# Binder replacements against a DUF4489 domain-containing protein

The target was a DUF4489 domain-containing protein from Alkalihalobacillus.

Target sequence: MHDKRQSATNRRQPLQPLNHDLNPFTPFVKCGKVFTPVLPLSLTRKEPPLPLTKVEVFVKERVQTNILINFSGFITSVLRGEASFNNLVFQLIRSCSHKRSILRREYPFQRQLLNDTTIKEPLVYNFCDENPPIQTTCTYTLQLVKADLSPDSYYDITQKSMTALVFAAGRKEDPYE

Starting minibinder sequence: KKLKITRKQYNRLYKTFVAAGDDDPELFFFYVAAWAAMNDPDYPDEYEFDEDDLEFTDDDDDD

Folding the sequences together gives this model.
């Protein structure tokens, strides 16, 4: 898997470990910031998105990482009338300063009922970000980009939390065998 | 390749961003860029964004 045998090019450099396949890295956790915007009952993609949480990650080590982004909270839907609904779209944004890079992912939430009801349920999203940019600040933001509710219905999102768990990626097989 | 926005749209984004409780100006720049890219079908879900890619235009349909 490794091309550790660099006999021709590495004289007078620090020794290249032929079988050295570990890069020391201490996993760490970052806890995010929570926002409390006023949540609209109607939101189109042409309107400004609403930030809900963010977490910043900076990996100083020169090592590939995997970053597990977790969002959790509770969503309460108060649905009124026949064929009532609450349809939302959330968007996860990764913004990295050095390369000025953006990643976008969307998560729909849809609830429909025939009778008046109130539902409170967990809202949980996770994303394993493989080999994101390192040695730069990357911020992961969850935001609301669409909201569509039937008349007289409303919702609230509470107890929001966002974390980033940062691990070294395992060594990959060398693709240039 | 330019991400286009009017000054009216930019100001609306700023008001919403601050009202939500965020005050990071660099993140605001990314917030604007992400909104513009979301509304441009030519942009992929992951891309590198050059500082010069944001272009202000006049709002021709502003009533």
């Amino acid at each position: 898997m490794h091309d550790k045998r660099q006999s021709a090019t590495n004289r007078r450099q620090p020794l290249q470990p032929l079988n050295h396949d570990l890069n020391p890295f201490t996993p760490f956790v970052k806890c995010g910031k929570v926002f409390t915007p006023v949540l609209p009952l109607s939101l189109t993609r042409k309107e400004p998105p609403l930030p809900l949480t963010k977490v910043e990650v900076f990996v100083k080590e020169r090592v590939q990482t995997n970053i597990l982004i977790n969002f959790s909270g509770f969503i309460t839907s108060v649905l009124r009338g026949e064929a009532s609904f609450n349809n939302l779209v959330f968007q996860l944004i990764r913004s990295c300063s050095h390369k000025r890079s953006i990643l976008r992912r969307e998560y729909p939430f849809q609830r429909q009922l025939l009778n008046d009801t109130t539902i409170k349920e967990p809202l949980v999203y996770n994303f394993c970000d493989e080999n994101p940019p390192i040695q730069t600040t990357c911020t992961y933001t969850l935001q609301l980009v669409k909201a569509d509710l039937s008349p007289d219905s409303y919702y609230d999102i509470t107890q929001k939390s966002m974390t980033a768990l940062v691990f070294a990626a395992g060594r990959k097989e060398d693709p240039y065998e | 390749k330019k991400l286009k926005i009017t000054r009216k749209q930019y100001n609306r984004l700023y008001k919403t961003f601050v009202a939500a409780g965020d005050d990071d100006p660099e993140l605001f720049f990314f917030y604007v860029a992400a909104w513009a890219a979301m509304n441009d079908p030519d942009y992929p879900d992951e891309y590198e964004f050059d500082e010069d890619d944001l272009e202000f235009t006049d709002d021709d349909d502003d009533d």

Every structure and binding change described here was computed, and none was measured in the lab.

## Round 1: P44Y

We begin with P44Y, which ranked far worse than the starting design, our baseline. Pro44, in a binder loop, had hydrogen-bonded through its backbone to the target's Arg104. With tyrosine, the binder could not be placed reliably, so there were no new contacts to read. Proline restricts the backbone, and it may have held this loop in shape. We kept it.

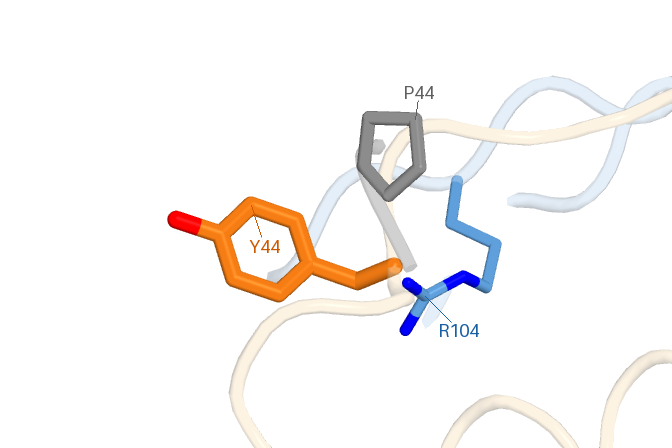
P44Y near target Arg104, with the variant laid onto the earlier design's pose, the old side chain gray, the new one orange and target residues blue. Throughout, dashed lines are the polar contacts of just the one model drawn; some don't hold up in repeat predictions, and the text doesn't count them.

## Round 2: N39Q

N39Q brought a predicted gain and became the baseline. Asn39, in the binder's second helix, had hydrogen-bonded to the backbone of target Arg45, and glutamine did the same. Elsewhere, binder Phe29 came to rest against target Arg100, and binder Tyr43 gained a backbone hydrogen bond to target Arg104. Glutamine carries the same amide on a longer arm, which perhaps preserved the bond while letting the binder settle more comfortably.

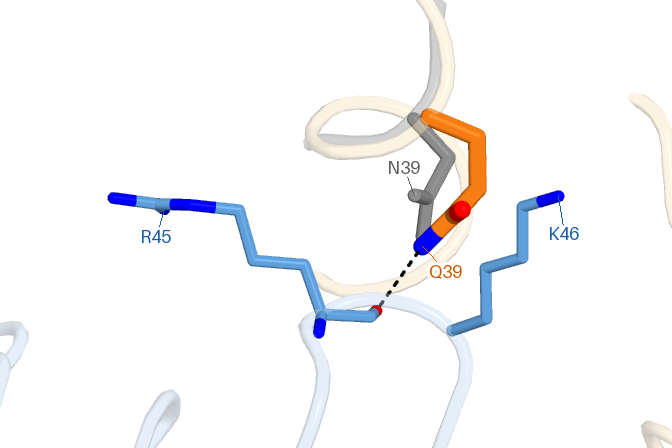
N39Q beside target Arg45 and Lys46.

## Round 3: T16Y

With T16Y, the design ranked worse. Thr16, in the binder's first helix, had lain against target Pro48. Tyrosine kept that contact and reached target Leu50, but binder Tyr31 lost touch with target Pro51. One reading is that the large ring crowded a neighbor, so that an added contact came at the expense of an existing one. Threonine stayed.

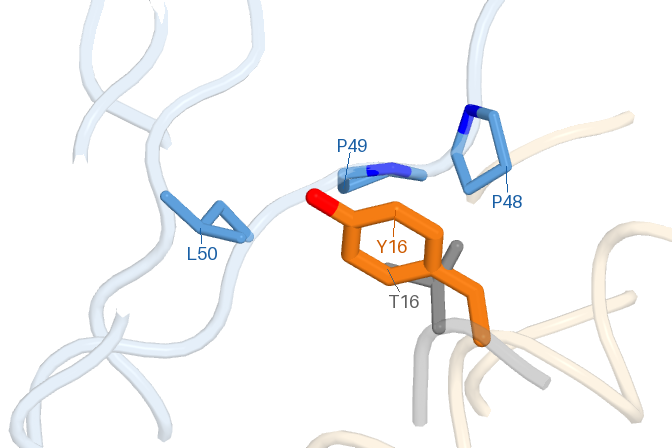
T16Y with target Pro48, Pro49 and Leu50.

## Round 4: R12L

R12L left the ranking about where it was. In the binder's first helix, arginine and leucine both leaned on target Pro48. A proline ring offers a nonpolar surface, which the carbon stem of arginine could presumably cover about as well as leucine did. The baseline retained Arg12.

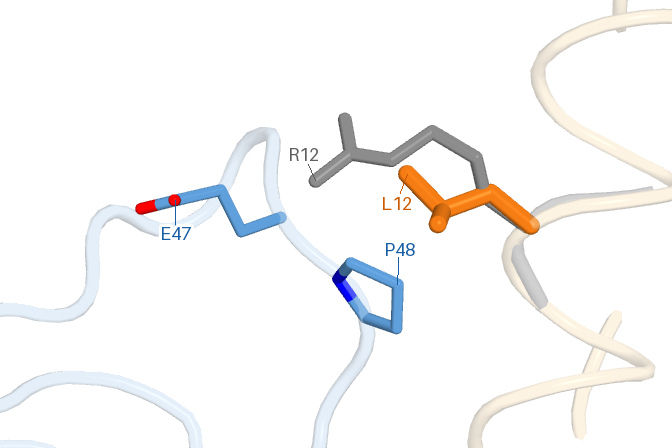
R12L next to target Glu47 and Pro48.

## Round 5: Y47F

Y47F ranked better, and we carried it forward alongside N39Q. This position, in the binder's second strand, lay against target Ile102 and shared a backbone-to-backbone hydrogen bond with it, both before and after. Removing the hydroxyl may have suited the nonpolar isoleucine, but the contacts did not explain the predicted gain. Their only change was that binder Glu26 stopped pressing against target Ser97, while keeping its hydrogen bond there.

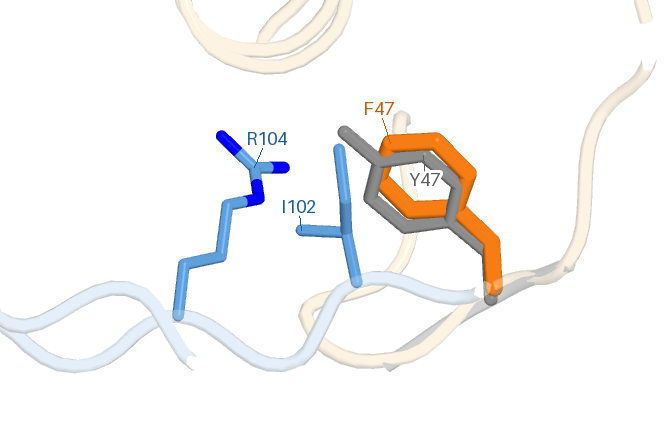
Y47F with target Ile102 and Arg104.

## Round 6: E46R

Reversing a charge with E46R produced no clear predicted gain or loss. Glu46, in the binder's second strand, had formed a salt bridge with target Arg94 and rested on target Leu103. Arginine kept the leucine contact but set one positive charge near another, while binder Asp22 nestled against target Lys54. The salt bridge apparently contributed little, perhaps because water screens charges at a protein's surface. We stayed with Glu46.

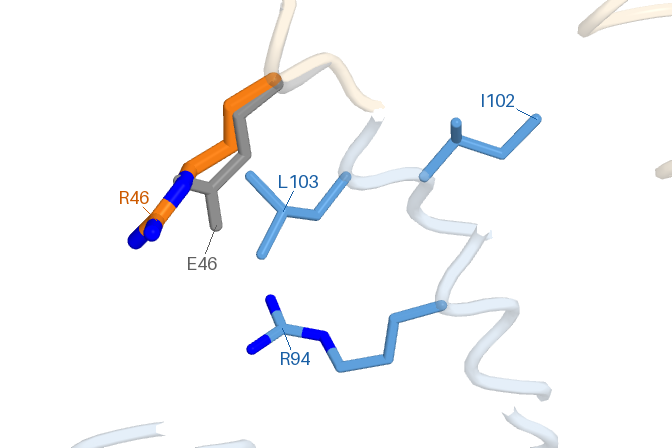
E46R among target Arg94, Ile102 and Leu103.

## Round 7: E26N

E26N ranked about level with the baseline. Glu26, in the binder's second helix, had hydrogen-bonded to Ser97 in a target loop, whereas the shorter asparagine found no lasting partner. A polar group that loses such a bond can often make one with water instead, which might explain the indifference. The replacement was set aside.

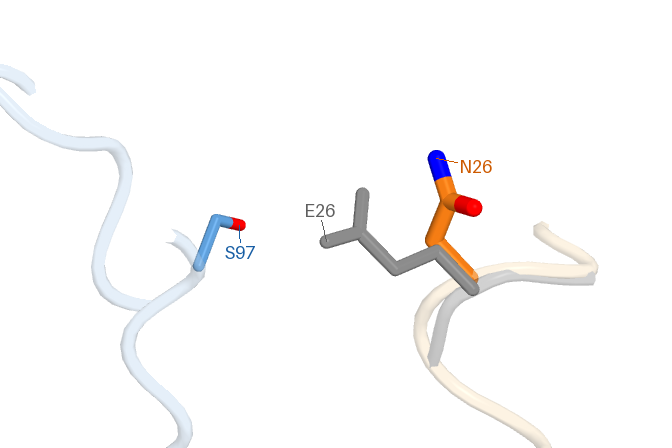
E26N near target Ser97.

## Round 8: E46D

Back in the binder's second strand, E46D made little difference to the ranking and was not adopted. Aspartate kept the negative charge and the contact with target Leu103, but its shorter side chain made no salt bridge to target Arg94. Binder Phe30 added a contact with target Ser97, and binder Asp45 lay closer along target Arg104. Once again, the bridge looked dispensable.

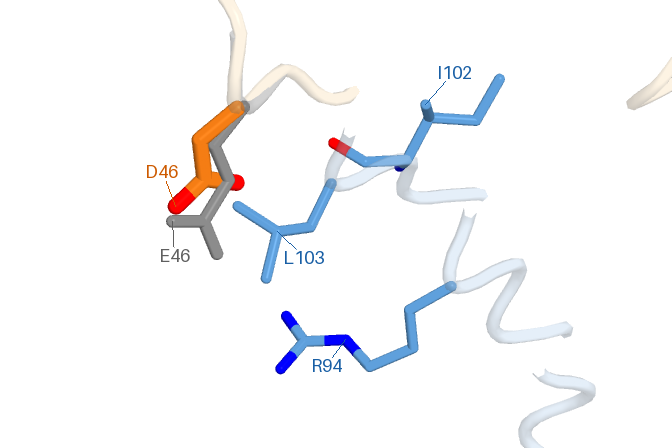
E46D with target Arg94, Ile102 and Leu103.

## Round 9: E26R

For E26R, predicted binding was essentially unchanged. The long, positive arginine gave up the binder helix's hydrogen bond to target Ser97 and only grazed target Glu56, while binder Asp22 moved against target Lys54. Negative, neutral and positive side chains had now ranked alike here, suggesting that charge mattered little at this position. Glu26 remained.

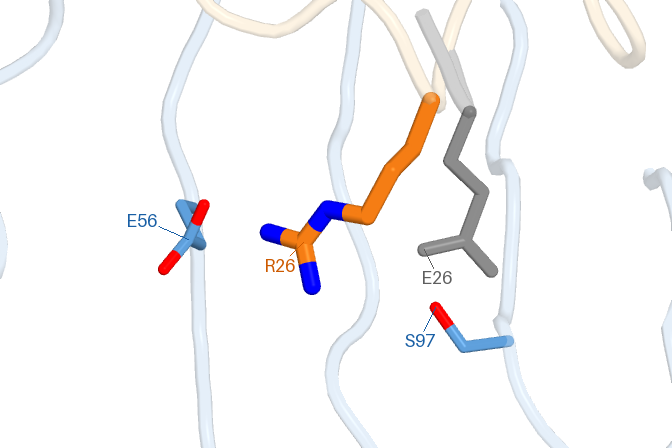
E26R with target Glu56 and Ser97.

## Round 10: F29L

F29L was a draw with the baseline, so we kept phenylalanine. Both side chains extended from the binder's second helix to lie against target Arg100. An aromatic ring can interact favorably with arginine's positive charge, but leucine cannot, so ordinary nonpolar contact seemed to be enough here.

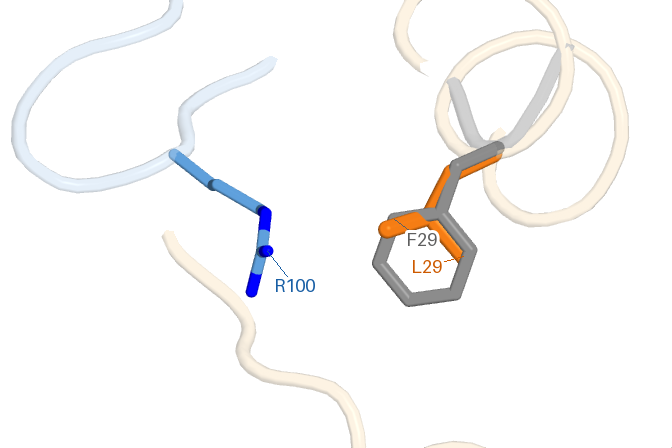
F29L beside target Arg100.

## Round 11: Q9D

The ranking hardly moved with Q9D. Gln9, in the binder's first helix, had only brushed target Lys46, and aspartate made no persistent contact despite its complementary charge. Elsewhere, binder Arg12 hydrogen-bonded to the backbone of that lysine, binder Phe30 met target Ser97, and binder Glu48 formed a salt bridge with target Lys99. These additions brought no clear predicted gain, and Gln9 stayed.

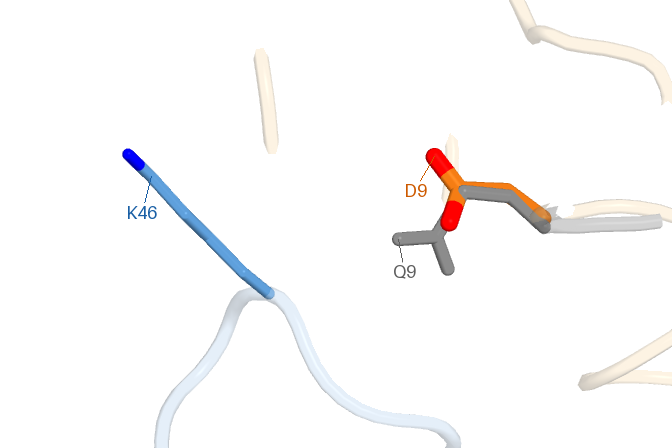
Q9D near target Lys46.

## Round 12: L27G

L27G, which removed a side chain altogether, ranked about the same as the baseline. Leu27, in the binder's second helix, had rested on Lys54 and Thr139 in the target's strands, and glycine lost both contacts. Those partners are charged or polar, so leucine may have earned little by covering them. Glycine also tends to destabilize helices, but no predicted loss was apparent. Leucine was retained.

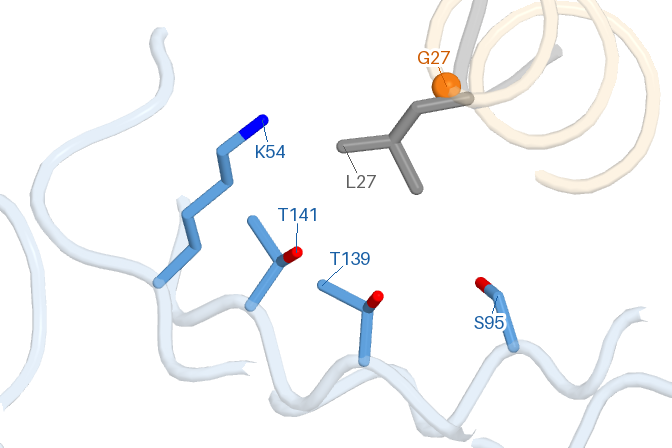
L27G facing target Lys54, Ser95, Thr139 and Thr141.

## Round 13: A20N

A20N gave neither a clear predicted gain nor a loss. Ala20, in the binder's first helix, had touched target Pro51. Asparagine kept that contact, hydrogen-bonded to the proline's backbone and reached target Phe35. The cost of drawing an amide out of water may have offset the extra interactions. The baseline kept alanine.

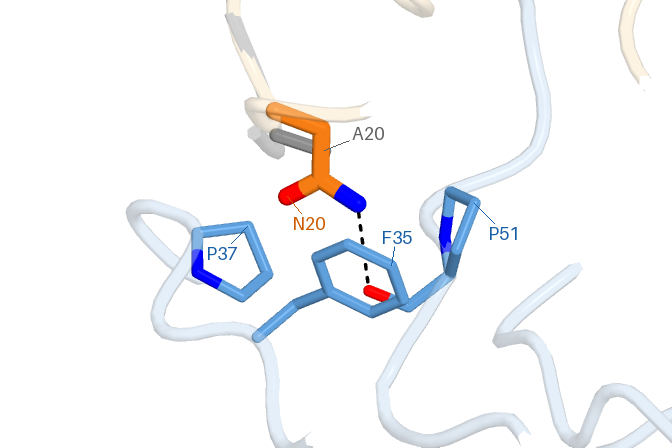
A20N with target Phe35, Pro37 and Pro51.

## Round 14: F30L

F30L resulted in a predicted loss. From the binder's second helix, Phe30 had spread across target Ser95, Cys96, Arg100 and Ile102, and leucine no longer reached Cys96. Binder Glu26 traded its hydrogen bond with target Ser97 for a simple contact and a salt bridge to target Arg100, while binder Glu48 paired with target Lys99.

The new charge pairs did not make up the difference. The broad, flat ring probably fitted this patch more fully than a branched side chain could. Notice that the same replacement had been tolerated next door, at position 29, which touched only Arg100. We kept Phe30.

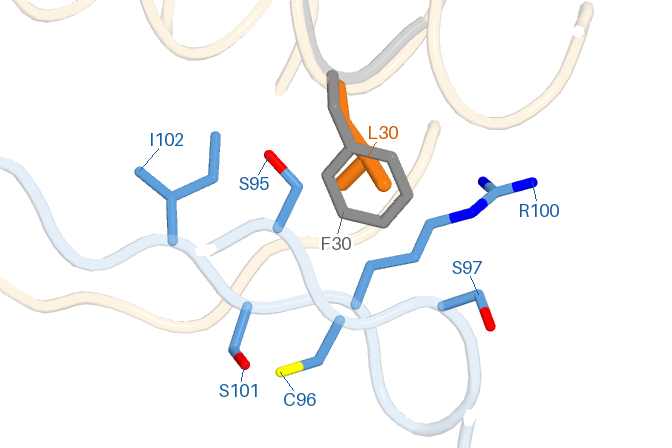
F30L against target Ser95, Cys96, Ser97, Arg100, Ser101 and Ile102.

## Round 15: D50N

D50N ranked much like the baseline and was not carried forward. In this binder loop, aspartate and asparagine each made only glancing contact with target Arg100. The two have nearly the same shape, so the result suggested that the negative charge had been doing little for the interface.

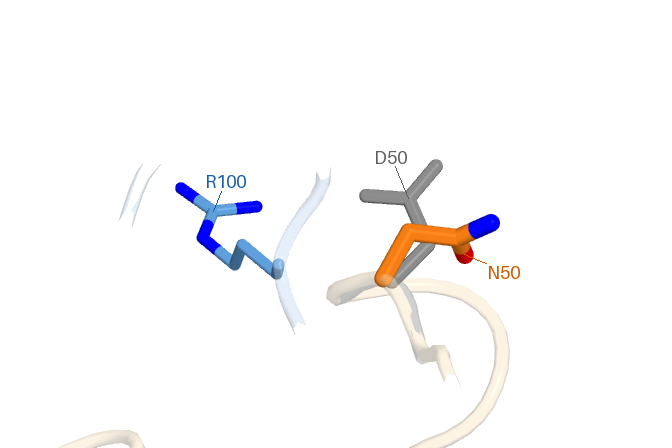
D50N near target Arg100.

## Round 16: E46N

With E46N, the ranking again held roughly steady. The neutral asparagine stayed against target Leu103 and lost the salt bridge to target Arg94. Every residue tried at this binder strand position had kept the leucine contact, and giving up the bridge had never brought a clear predicted loss. Glu46 remained in the baseline.

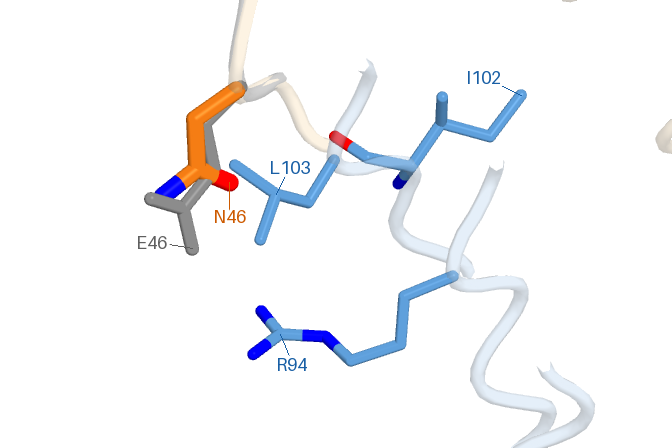
E46N beside target Arg94, Ile102 and Leu103.

## Round 17: D45W

D45W, a big change in size, left predicted binding about the same. Asp45, in the binder loop leading into the second strand, had held target Arg104 through both a salt bridge and a backbone-to-backbone hydrogen bond. Tryptophan kept the backbone bond and laid its ring against target Arg104 and Glu106. Either the ring compensated for the lost bridge, or the side chain mattered little. We retained aspartate.

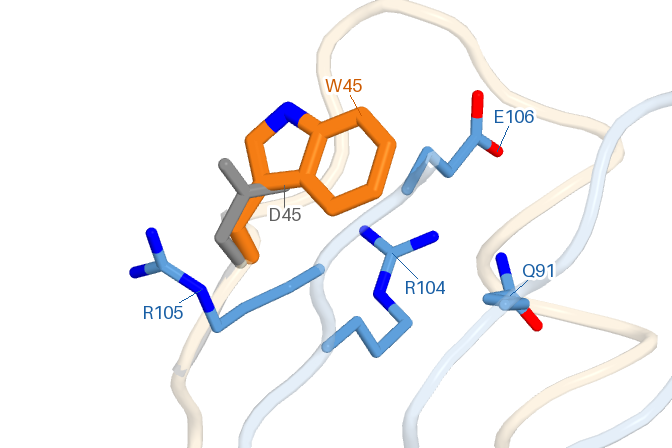
D45W with target Gln91, Arg104, Arg105 and Glu106.

## Round 18: G21S

G21S ranked on a par with the baseline. Gly21, in a binder loop, had hydrogen-bonded through its backbone to target Lys33, whereas serine sat against target Phe35 and Pro51. Binder Asp22 and Asp24 gained salt bridges to target Lys33 and Lys54, respectively. Meanwhile, binder Ala20 left target Pro51, and binder Glu26 lost its bond to target Ser97. The exchanges seemed to balance out, and glycine stayed.

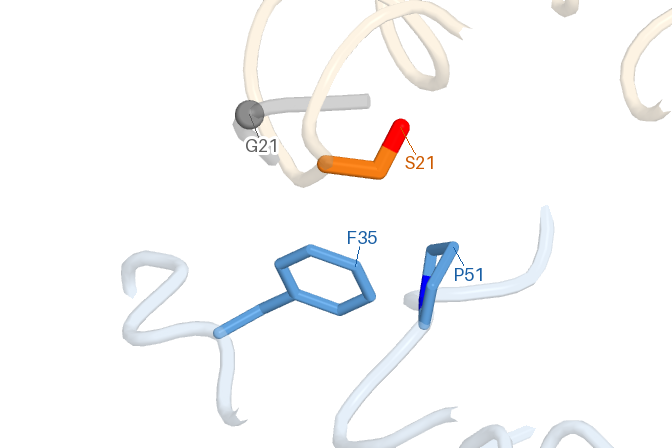
G21S next to target Phe35 and Pro51.

## The resulting design

The best design carried N39Q and Y47F. It ranked far better than the start, and its interface was predicted with confidence.

Final sequence: KKLKITRKQYNRLYKTFVAAGDDDPELFFFYVAAWAAMQDPDYPDEFEFDEDDLEFTDDDDDD

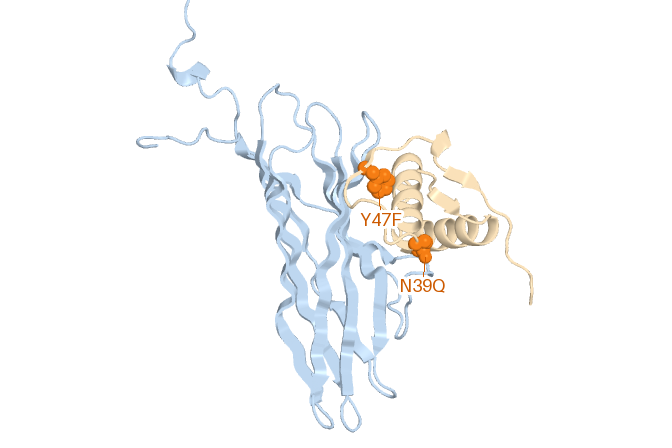
The whole final complex, with the target pale blue, the binder pale orange and the side chains that differ from the start shown as orange spheres.

## What the predictions favored

So what did this target want from a binder? In the modelled complex, binder Asp45, Phe47 and Phe49 paired backbone to backbone with target Arg104, Ile102 and Arg100, running along a target strand and its adjoining loop. The predictions favored proline at binder position 44, just ahead of that pairing, and phenylalanine over tyrosine at 47, against target Ile102.

In the binder's second helix, they favored an aromatic ring at position 30, spanning target Ser95, Cys96, Arg100 and Ile102. They also preferred the longer amide of glutamine at 39, bonded to the backbone of target Arg45. Binder Tyr31, Ala34, Trp35 and Met38 supplied further contacts, including target Pro49, Ile93 and Val145, though none was varied. In the first helix, binder positions 12, 13 and 16 covered target Pro48, with the compact threonine preferred to tyrosine at 16.

The replacements tried at binder positions 9, 12, 20, 21, 26, 27, 29, 45, 46 and 50 made little predicted difference. Although the target presented many lysines and arginines, individual salt bridges were a poor guide to ranking. The predictions argued against tyrosine at 16, leucine at 30 and, most strongly, replacing Pro44 with tyrosine. Overall, they favored preserving the backbone pairing and the broad aromatic contact, then making small adjustments to side chains already at the interface.